# Minibinder substitutions against a Paracoccus blue-light sensor

The target is a Paracoccus protein of the "sensors of blue-light using FAD" family.

Target sequence: MNYVFRPATEDALSYCLYRSIARPGTTSEDVEAIVSHSRRRNAERGLTGCLHYENGVFFQWLEGPWREIFRLLDLLREDTRHFEVTVLDQGMLERRLFEGWQMRQSDPEAASLFAWLADWANRPEAGDDAYVERVNAFLKAIADQE

Starting binder sequence: MKKKERRKKLKKLEKKLLKRMKKYFSKMLKNNEKLTAENINEFIQKQKKDILPTSDPSVHALIFDAFFKFLKLFKKQ

Folding the sequences together gives this model.
């Protein structure tokens, strides 16, 4: 399902959570290069965010002016280092979660979305959340770790 | 057309994966075992060998999708 978000102004502080699939054979060095490139790109556009790579899938949170996020989504769909770019969520922010991080890379040995979801499922008091809510919570937890 | 046929194949594979998750993990639940990163990864690796086509990287996203659908059923138990 394609999610369409239209803020009140193009400069509104917004976020976009998206998922994409890495090319076969992507190494940790390739991921680091993608993160490094993203940092330069984000600095030029006033964007901050986080990238999580697990099991051949990229999960990315981008935040900043809506106009810049919208322009970047078109470019991301054309980037051959991944495919099947899928927007999972979009919305407004009152403040950045990753202020100071042009692109924060999660530690793959310390953070796992599978483990995060399993922990949520093992807790009887946890609510009946949608997939997007659980992925958002995962990335917010990474942001809180510093 | 080719995209529609591929989507149908991926949907069938997702349903098959979900059924295998239900079977595998329901046995653990009856034994009062918890879902852990270890048993989840072990299950995933077995499915990659047994039923998941290695040539189609879209299966990586399918694993997350099926796993979450299973977890929603698991929590409603």
């Amino acid at each position: 399902m394609n999610y369409v978000f239209r803020p009140a102004t193009e400069d509104a502080l917004s976020y976009c959570l998206y998922r994409s699939i890495a090319r076969p054979g992507t190494t940790s060095e390739d991921v680091e290069a993608i993160v490094s490139h993203s940092r330069r790109r984000n600095a030029e556009r006033g964007l901050t965010g986080c990238l999580h790579y697990e099991n051949g899938v990229f999960f990315q949170w981008l935040e900043g002016p809506w106009r810049e996020i919208f322009r970047l989504l078109d470019l991301l769909r054309e980037d051959t280092r991944h495919f099947e770019v899928t927007v999972l969520d979009q919305g407004m922010l009152e403040r950045r979660l990753f202020e100071g991080w042009q692109m924060r890379q999660s530690d793959p040995e310390a953070a796992s979305l599978f483990a995060w979801l399993a922990d949520w499922a093992n807790r009887p008091e946890a609510g009946d959340d949608a997939y997007v809510e659980r992925v958002n919570a995962f990335l917010k937890a990474i942001a809180d770790q510093e | 057309m080719k995209k529609k046929e591929r989507r149908k194949k991926l949907k069938k594979l997702e349903k098959k994966l979900l059924k295998r998750m239900k079977k595998y993990f329901s046995k653990m639940l009856k034994n009062n075992e918890k879902l852990t990163a270890e048993n989840i990864n072990e299950f995933i690796q077995k499915q990659k060998k047994d039923i998941l086509p290695t040539s189609d990287p879209s299966v990586h996203a399918l694993i997350f999708d099926a796993f979450f659908k299973f977890l929603k059923l698991f929590k409603k138990q």

All structures here are computed, and every effect on binding is a prediction drawn from them rather than a measurement.

## A37M/P57E/I63G/F64Y

Our model suggests that A37M/P57E/I63G/F64Y severely hinders recognition of the target. In the starting binder, A37 in helix 2 grazes target A115. In helix 3, P57 rests on target P24 and F83, I63 meets target F114, and F64 sits among target E54, N55, V57, F59, L113 and F114.

The variant has no reliable placement on the target. Glycine may loosen the helix, and tyrosine's hydroxyl may suit that largely nonpolar pocket poorly, but the four effects cannot be separated.

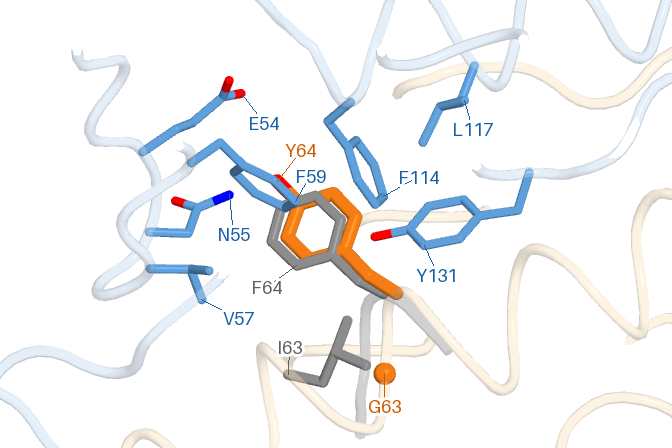
F64Y and I63G near target V57, F59 and F114, with old side chains in gray, new ones in orange and target residues in blue. Here and below, any dashes link polar atoms that lie close in one sampled model; only those that persist from model to model count as bonds in the text.

## K34Q/L35Y/H60L/F64R

Variant K34Q/L35Y/H60L/F64R behaves as a badly compromised binder in the prediction. The binder's loop residues K34 and L35 originally engage target N122, with L35 also touching target A118, while binder H60 hydrogen-bonds to the backbone of target N55.

No dependable complex emerges. Leucine cannot make histidine's side-chain bond, and arginine brings a charge to the pocket F64 filled, so there are several plausible causes.

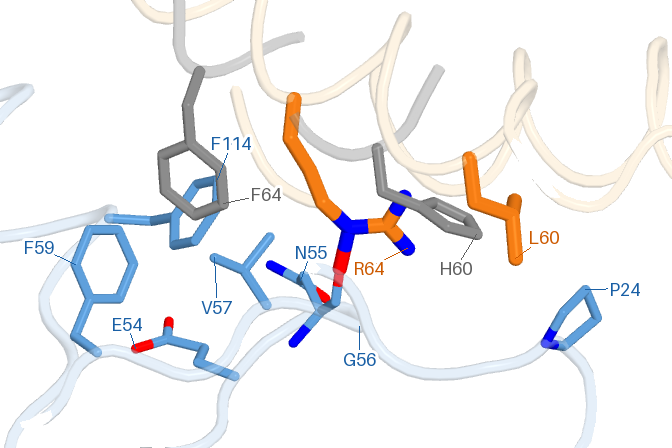
F64R and H60L beside target N55, G56, V57, F59 and F114.

## K48D/F64L/F68H/K72E

The thing to know about K48D/F64L/F68H/K72E is that it weakens the predicted interaction. Binder K48, in helix 2, starts with a hydrogen bond to target N55. In helix 3, F68 nestles among target L117, W120, A130, Y131 and R134, and K72 forms a salt bridge with target D128.

The new binding mode is uncertain. Both phenylalanines give way to smaller side chains, and the charge facing target D128 is reversed. Any of these could contribute.

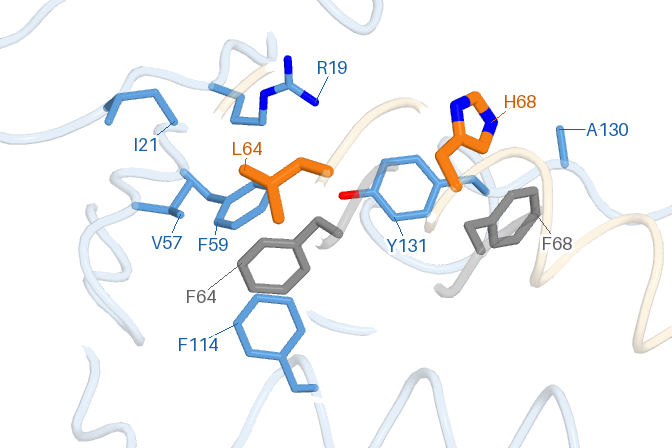
F64L and F68H with target V57, F59, F114, A130 and Y131.

## F64A

If F64A is applied to the binder, predicted binding drops steeply, and the model no longer settles on a complex. The phenylalanine ring spans target V57 and F59, on strands, and target L113 and F114, on a helix. Alanine's methyl group cannot fill that space.

Because this substitution stands alone, it points to F64 as an anchor. Its loss may also account for part of the preceding results.

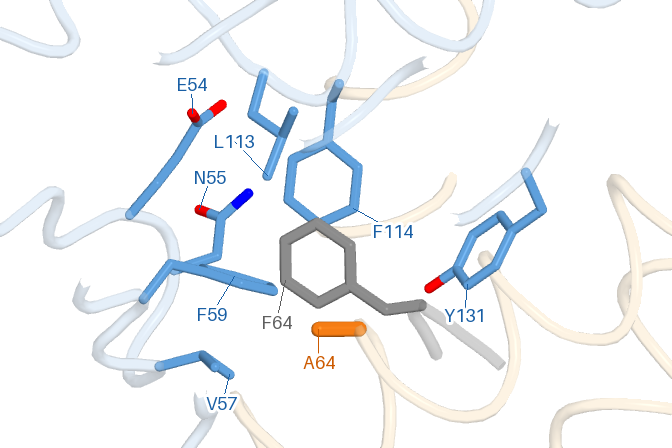
F64A with target V57, F59, L113 and F114.

## A37D/F64I/D65E/L71M

Modeling suggests that A37D/F64I/D65E/L71M greatly hinders recognition. Besides replacing the anchor, it alters two other helix 3 positions: D65, which pairs with target R19, and L71, which lies against target L117 and A121. It also puts a charge near target A115.

The variant's position is unresolved. Isoleucine is hydrophobic but lacks phenylalanine's flat shape and reach, a possible cause that this combination cannot establish.

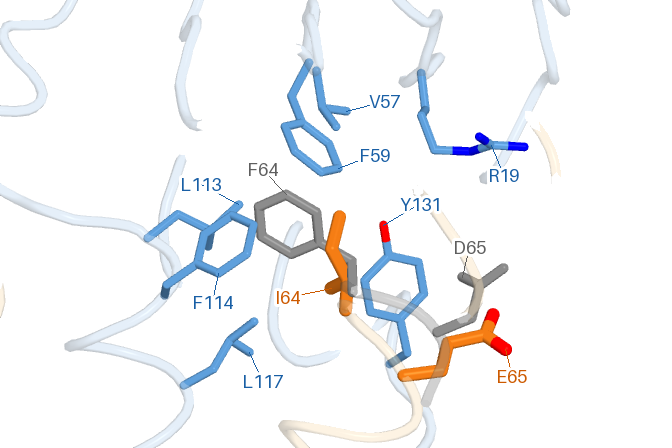
F64I and D65E near target R19, V57, F59 and F114.

## K27E

Variant K27E is predicted to bind about as well as the starting design. Neither lysine nor glutamate at this helix 1 position makes a lasting contact with the target, which probably explains why charge reversal is tolerated. Binder K72 loses its hydrogen bond to the backbone of target D129 without evident cost. The substitution is not kept.

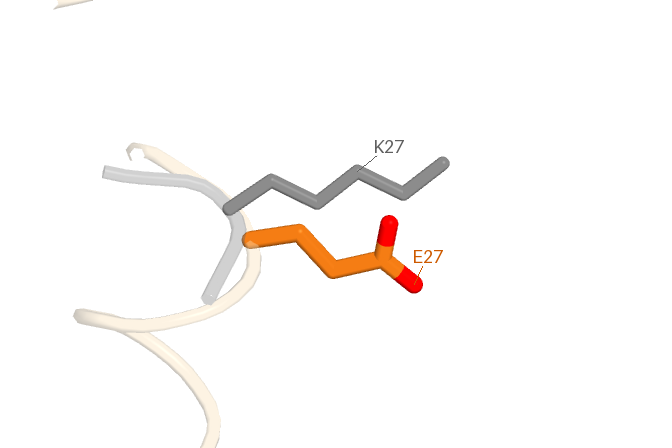
K27E, with no target residue near enough to be drawn.

## F68M

The main point about F68M is that it weakens the modeled interaction. Binder F68 occupies a second pocket, lined by target L117, W120, A130, Y131 and R134, and the methionine variant cannot be placed with confidence. A flexible nonpolar chain apparently does not replace a broad, rigid ring among these aromatic neighbors.

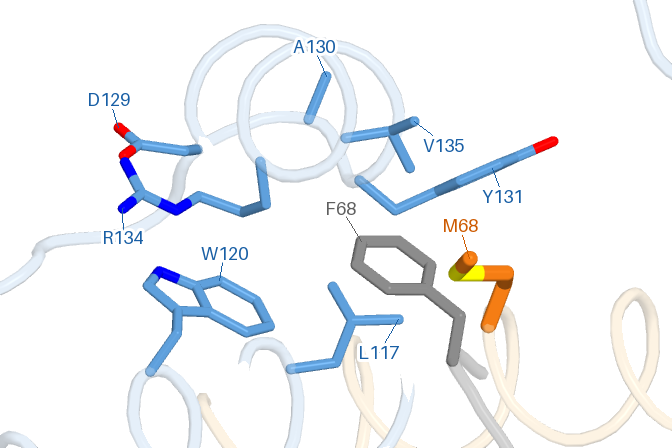
F68M among target L117, W120, A130, Y131 and R134.

## L35T

With L35T applied, predicted binding falls sharply. Binder L35 reaches from its loop to target A118 while its backbone hydrogen-bonds to target N122. Threonine yields no trustworthy complex. It retains the backbone groups, so the likely problem is its short, polar, branched side chain, which may cover the target helix poorly or reshape the loop.

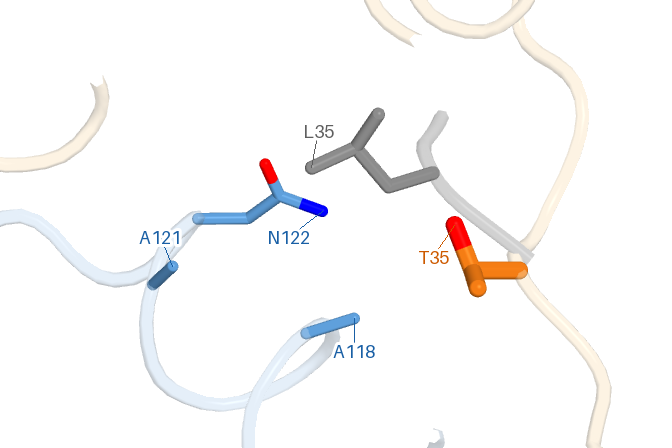
L35T beside target A118, A121 and N122.

## K48M

Our model suggests that K48M enhances recognition. The lysine's hydrogen bond to target N55 disappears, and methionine only brushes that residue. Meanwhile, binder H60 adds a bond from its own backbone to target N55. Contacts of binder P57 with target P24 and binder H60 with target G56 are lost.

Removing a charge from the interface edge may let helix 3 settle more favorably, though the contacts do not prove it. K48M is carried forward as the best design so far.

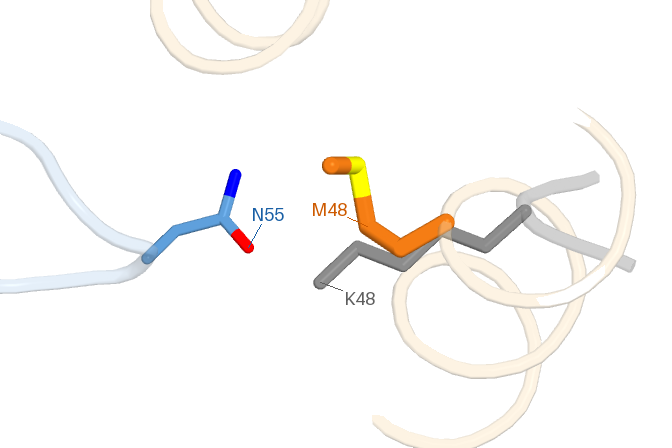
K48M next to target N55.

## L35F

Variant L35F behaves as a poorer predicted binder than the K48M design. Phenylalanine keeps both the contact with target A118 and the backbone bond to target N122, and it adds packing against N122. Elsewhere, binder L71 leaves target A118, and binder K75 trades a bond to the backbone of target A126 for one to that of target W120.

The ring may nudge its neighbors, but these mixed changes do not clearly explain the decline. Leucine stays.

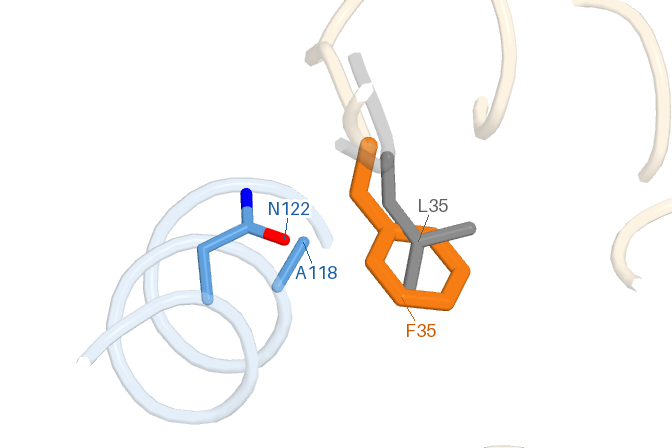
L35F with target A118 and N122.

## K34N/L35T/F68I/L71Y

What matters about K34N/L35T/F68I/L71Y is that it greatly weakens the predicted interaction relative to the K48M design. The binder loop previously held target A118 and N122, F68 filled the pocket by target W120, and L71 covered target L117, A118 and A121.

No convincing arrangement remains. The result agrees with L35T alone and with the earlier loss of the F68 ring, so it says little about K34N or L71Y.

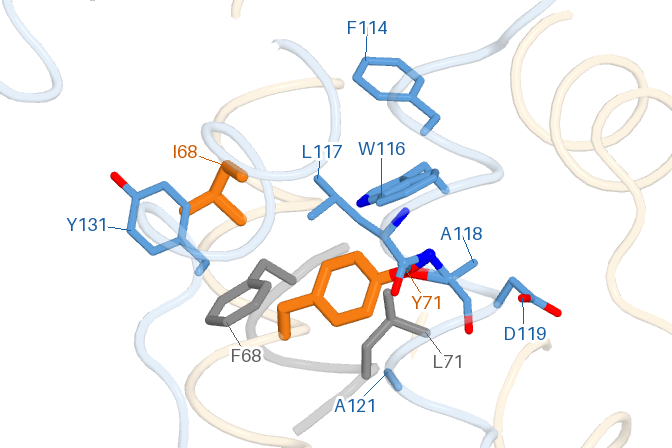
L71Y and F68I near target L117, A118, A121 and Y131.

## K9L/K34P/H60G/F74I

If K9L/K34P/H60G/F74I is applied, predicted binding goes down. Binder position 9 stays clear of the target. P34 only skims target N122, and I74 in helix 3 only skims target A121, where the original residues packed against them. G60 retains its backbone bond to target N55 but loses the one made by histidine's side chain.

Several small losses may add up, with no single culprit identifiable. The K48M design remains the best so far.

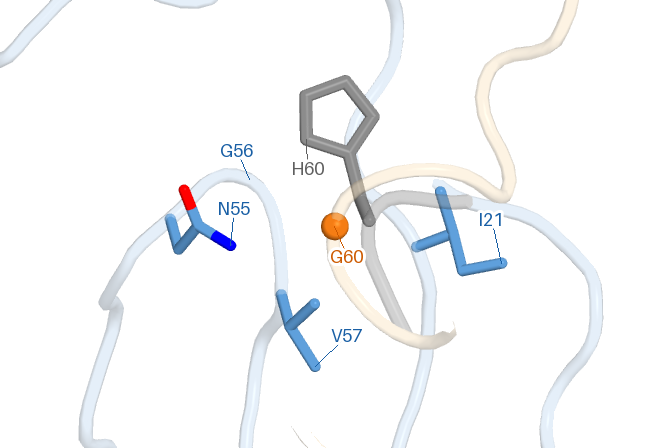
H60G beside target I21, N55, G56 and V57.

## K72M

The model indicates that K72M strongly hinders recognition. Binder K72 forms a salt bridge with target D128 and bonds to the backbone of target D129. Methionine lies against target W120 and D129 but can make neither polar interaction. Farther away, the salt bridge from binder R6 to target E84 also disappears, despite some new packing elsewhere.

The K27E design lost the D129 bond at little cost, so charge pairing with this acidic target loop is probably the more valuable feature.

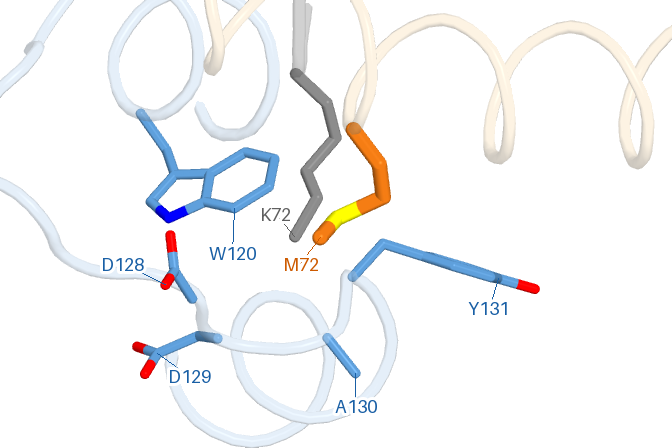
K72M with target W120, D128 and D129.

## K75V

Variant K75V comes out as a compromised binder in the model. Near the end of helix 3, K75 lies along target W120 and A126 and hydrogen-bonds to the backbones of target R123 and A126. Valine touches target W120, A121, A126 and G127 but has no side-chain donor. The added packing apparently does not repay the lost bonds.

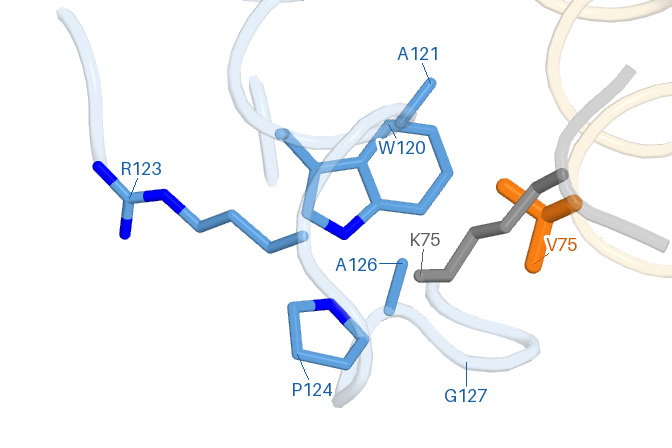
K75V near target W120, A121, R123, A126 and G127.

## K75R

The thing to know about K75R is that it markedly weakens the predicted interaction. Arginine keeps the positive charge but bonds to the backbones of target W120 and G127 instead of R123 and A126. Across the interface, binder R6 loses target E84, and binder H60 loses both bonds to target N55.

The larger head group may shift the whole binder. Taken with valine, this suggests that the site needs lysine's particular geometry, and that charge alone is insufficient.

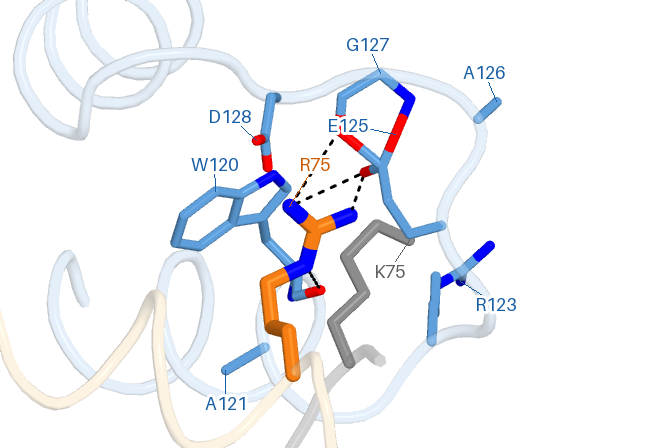
K75R near target W120, R123, A126 and G127.

## A61V

When A61V is applied, predicted binding goes up. In helix 3, alanine touches target R19 and I21; valine keeps both and also reaches target V57. Binder M48 now packs against target N55, and binder H60 against target I21, although H60 gives up its own backbone bond to N55.

Two extra methyl groups seem to fill spare room on the target's strands. K48M/A61V becomes the best design so far.

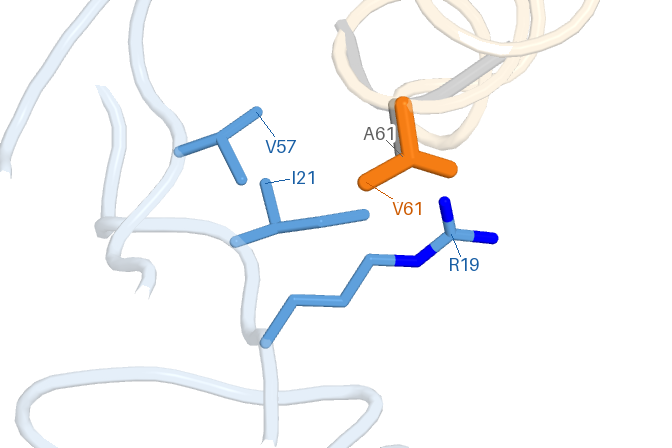
A61V against target R19, I21 and V57.

## L35M/V61T/I63P/F64S

Our model suggests that L35M/V61T/I63P/F64S severely impairs recognition. In the best design so far, binder L35 bonds through its backbone to target N122, V61 covers the target strands, I63 lightly touches target N55 and F114, and F64 fills its pocket.

The variant has no credible docking position. Two nonpolar side chains turn polar and a proline interrupts helix 3. Losing F64 could suffice, but the shares are unknown.

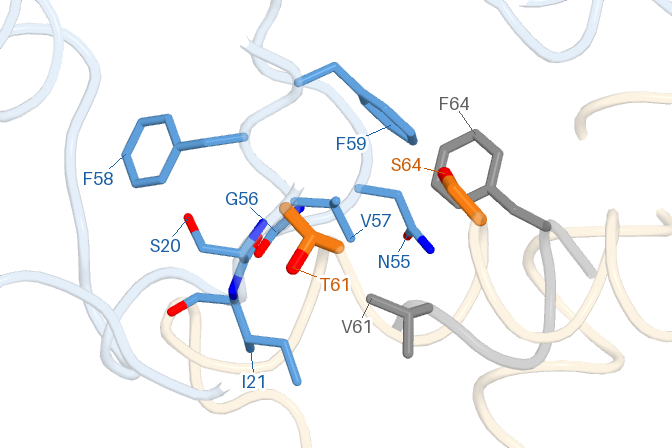
F64S and V61T, laid onto the earlier design's pose, near target I21, N55, V57 and F59.

## R7E/L35F/I40V/I51L

Variant R7E/L35F/I40V/I51L behaves as an improved binder in the prediction, and all four substitutions are kept. Binder positions 7 and 51 make no persistent target contact before or after. F35 preserves the backbone bond to target N122 and packs against target A118, A121 and N122. In helix 2, V40 sits against target F114, which isoleucine only grazed.

Binder I63 and F67 gain contacts with target F114 and A118, respectively, and H60 recovers its backbone bond to target N55. Binder L71 loses target A118, and K75 loses its bond to target A126.

L35F alone was unfavorable in an earlier background, so its effect may depend on its surroundings. The smaller V40 might make room for it, but no substitution can be credited individually.

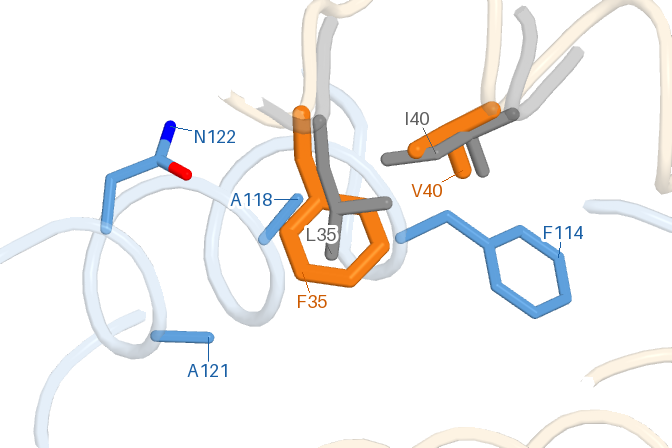
L35F and I40V with target F114, A118, A121 and N122.

## The resulting design

The best design overall carries R7E/L35F/I40V/K48M/I51L/A61V. It is predicted to bind far better than the start, with a confidently modeled interface.

Final binder sequence: MKKKEREKKLKKLEKKLLKRMKKYFSKMLKNNEKFTAENVNEFIQKQMKDLLPTSDPSVHVLIFDAFFKFLKLFKKQ

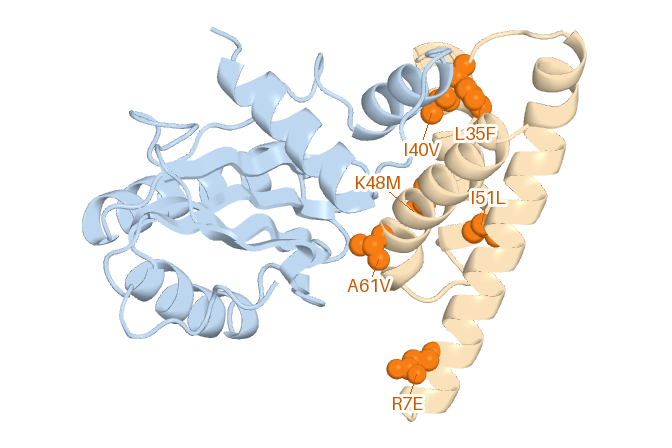
The whole final complex, with the target in pale blue, the binder in pale orange and side chains that differ from the start as orange spheres.

## What this target wants from a binder

The predictions favor a helix presenting two phenylalanines: binder F64 among target V57, F59, L113 and F114, and binder F68 among target L117, W120, A130, Y131 and R134. Every design that replaces either fares worse, although only F64A and F68M test them alone.

Around these anchors, the models favor nonpolar side chains: valine at binder position 61 against the target strands, methionine at 48 beside target N55, and a sizable hydrophobic residue at 35. Leucine fits there, while phenylalanine appears in an improved design only with other substitutions. Binder V40, I44, I63, F67, L71 and F74 cover the target helix from F114 to A121, though their individual value is untested.

At the rim, the predictions favor lysine at binder position 72 for target D128, and at 75 for the backbone around target R123. The final model also retains salt bridges from binder R6 to target E84 and binder D65 to target R19, plus hydrogen bonds from binder H60 to target N55.

The predictions argue against removing either aromatic anchor, placing threonine at binder position 35, or trading the two lysines' polar contacts for extra packing. Even arginine at 75, a seemingly conservative choice, is predicted to be costly.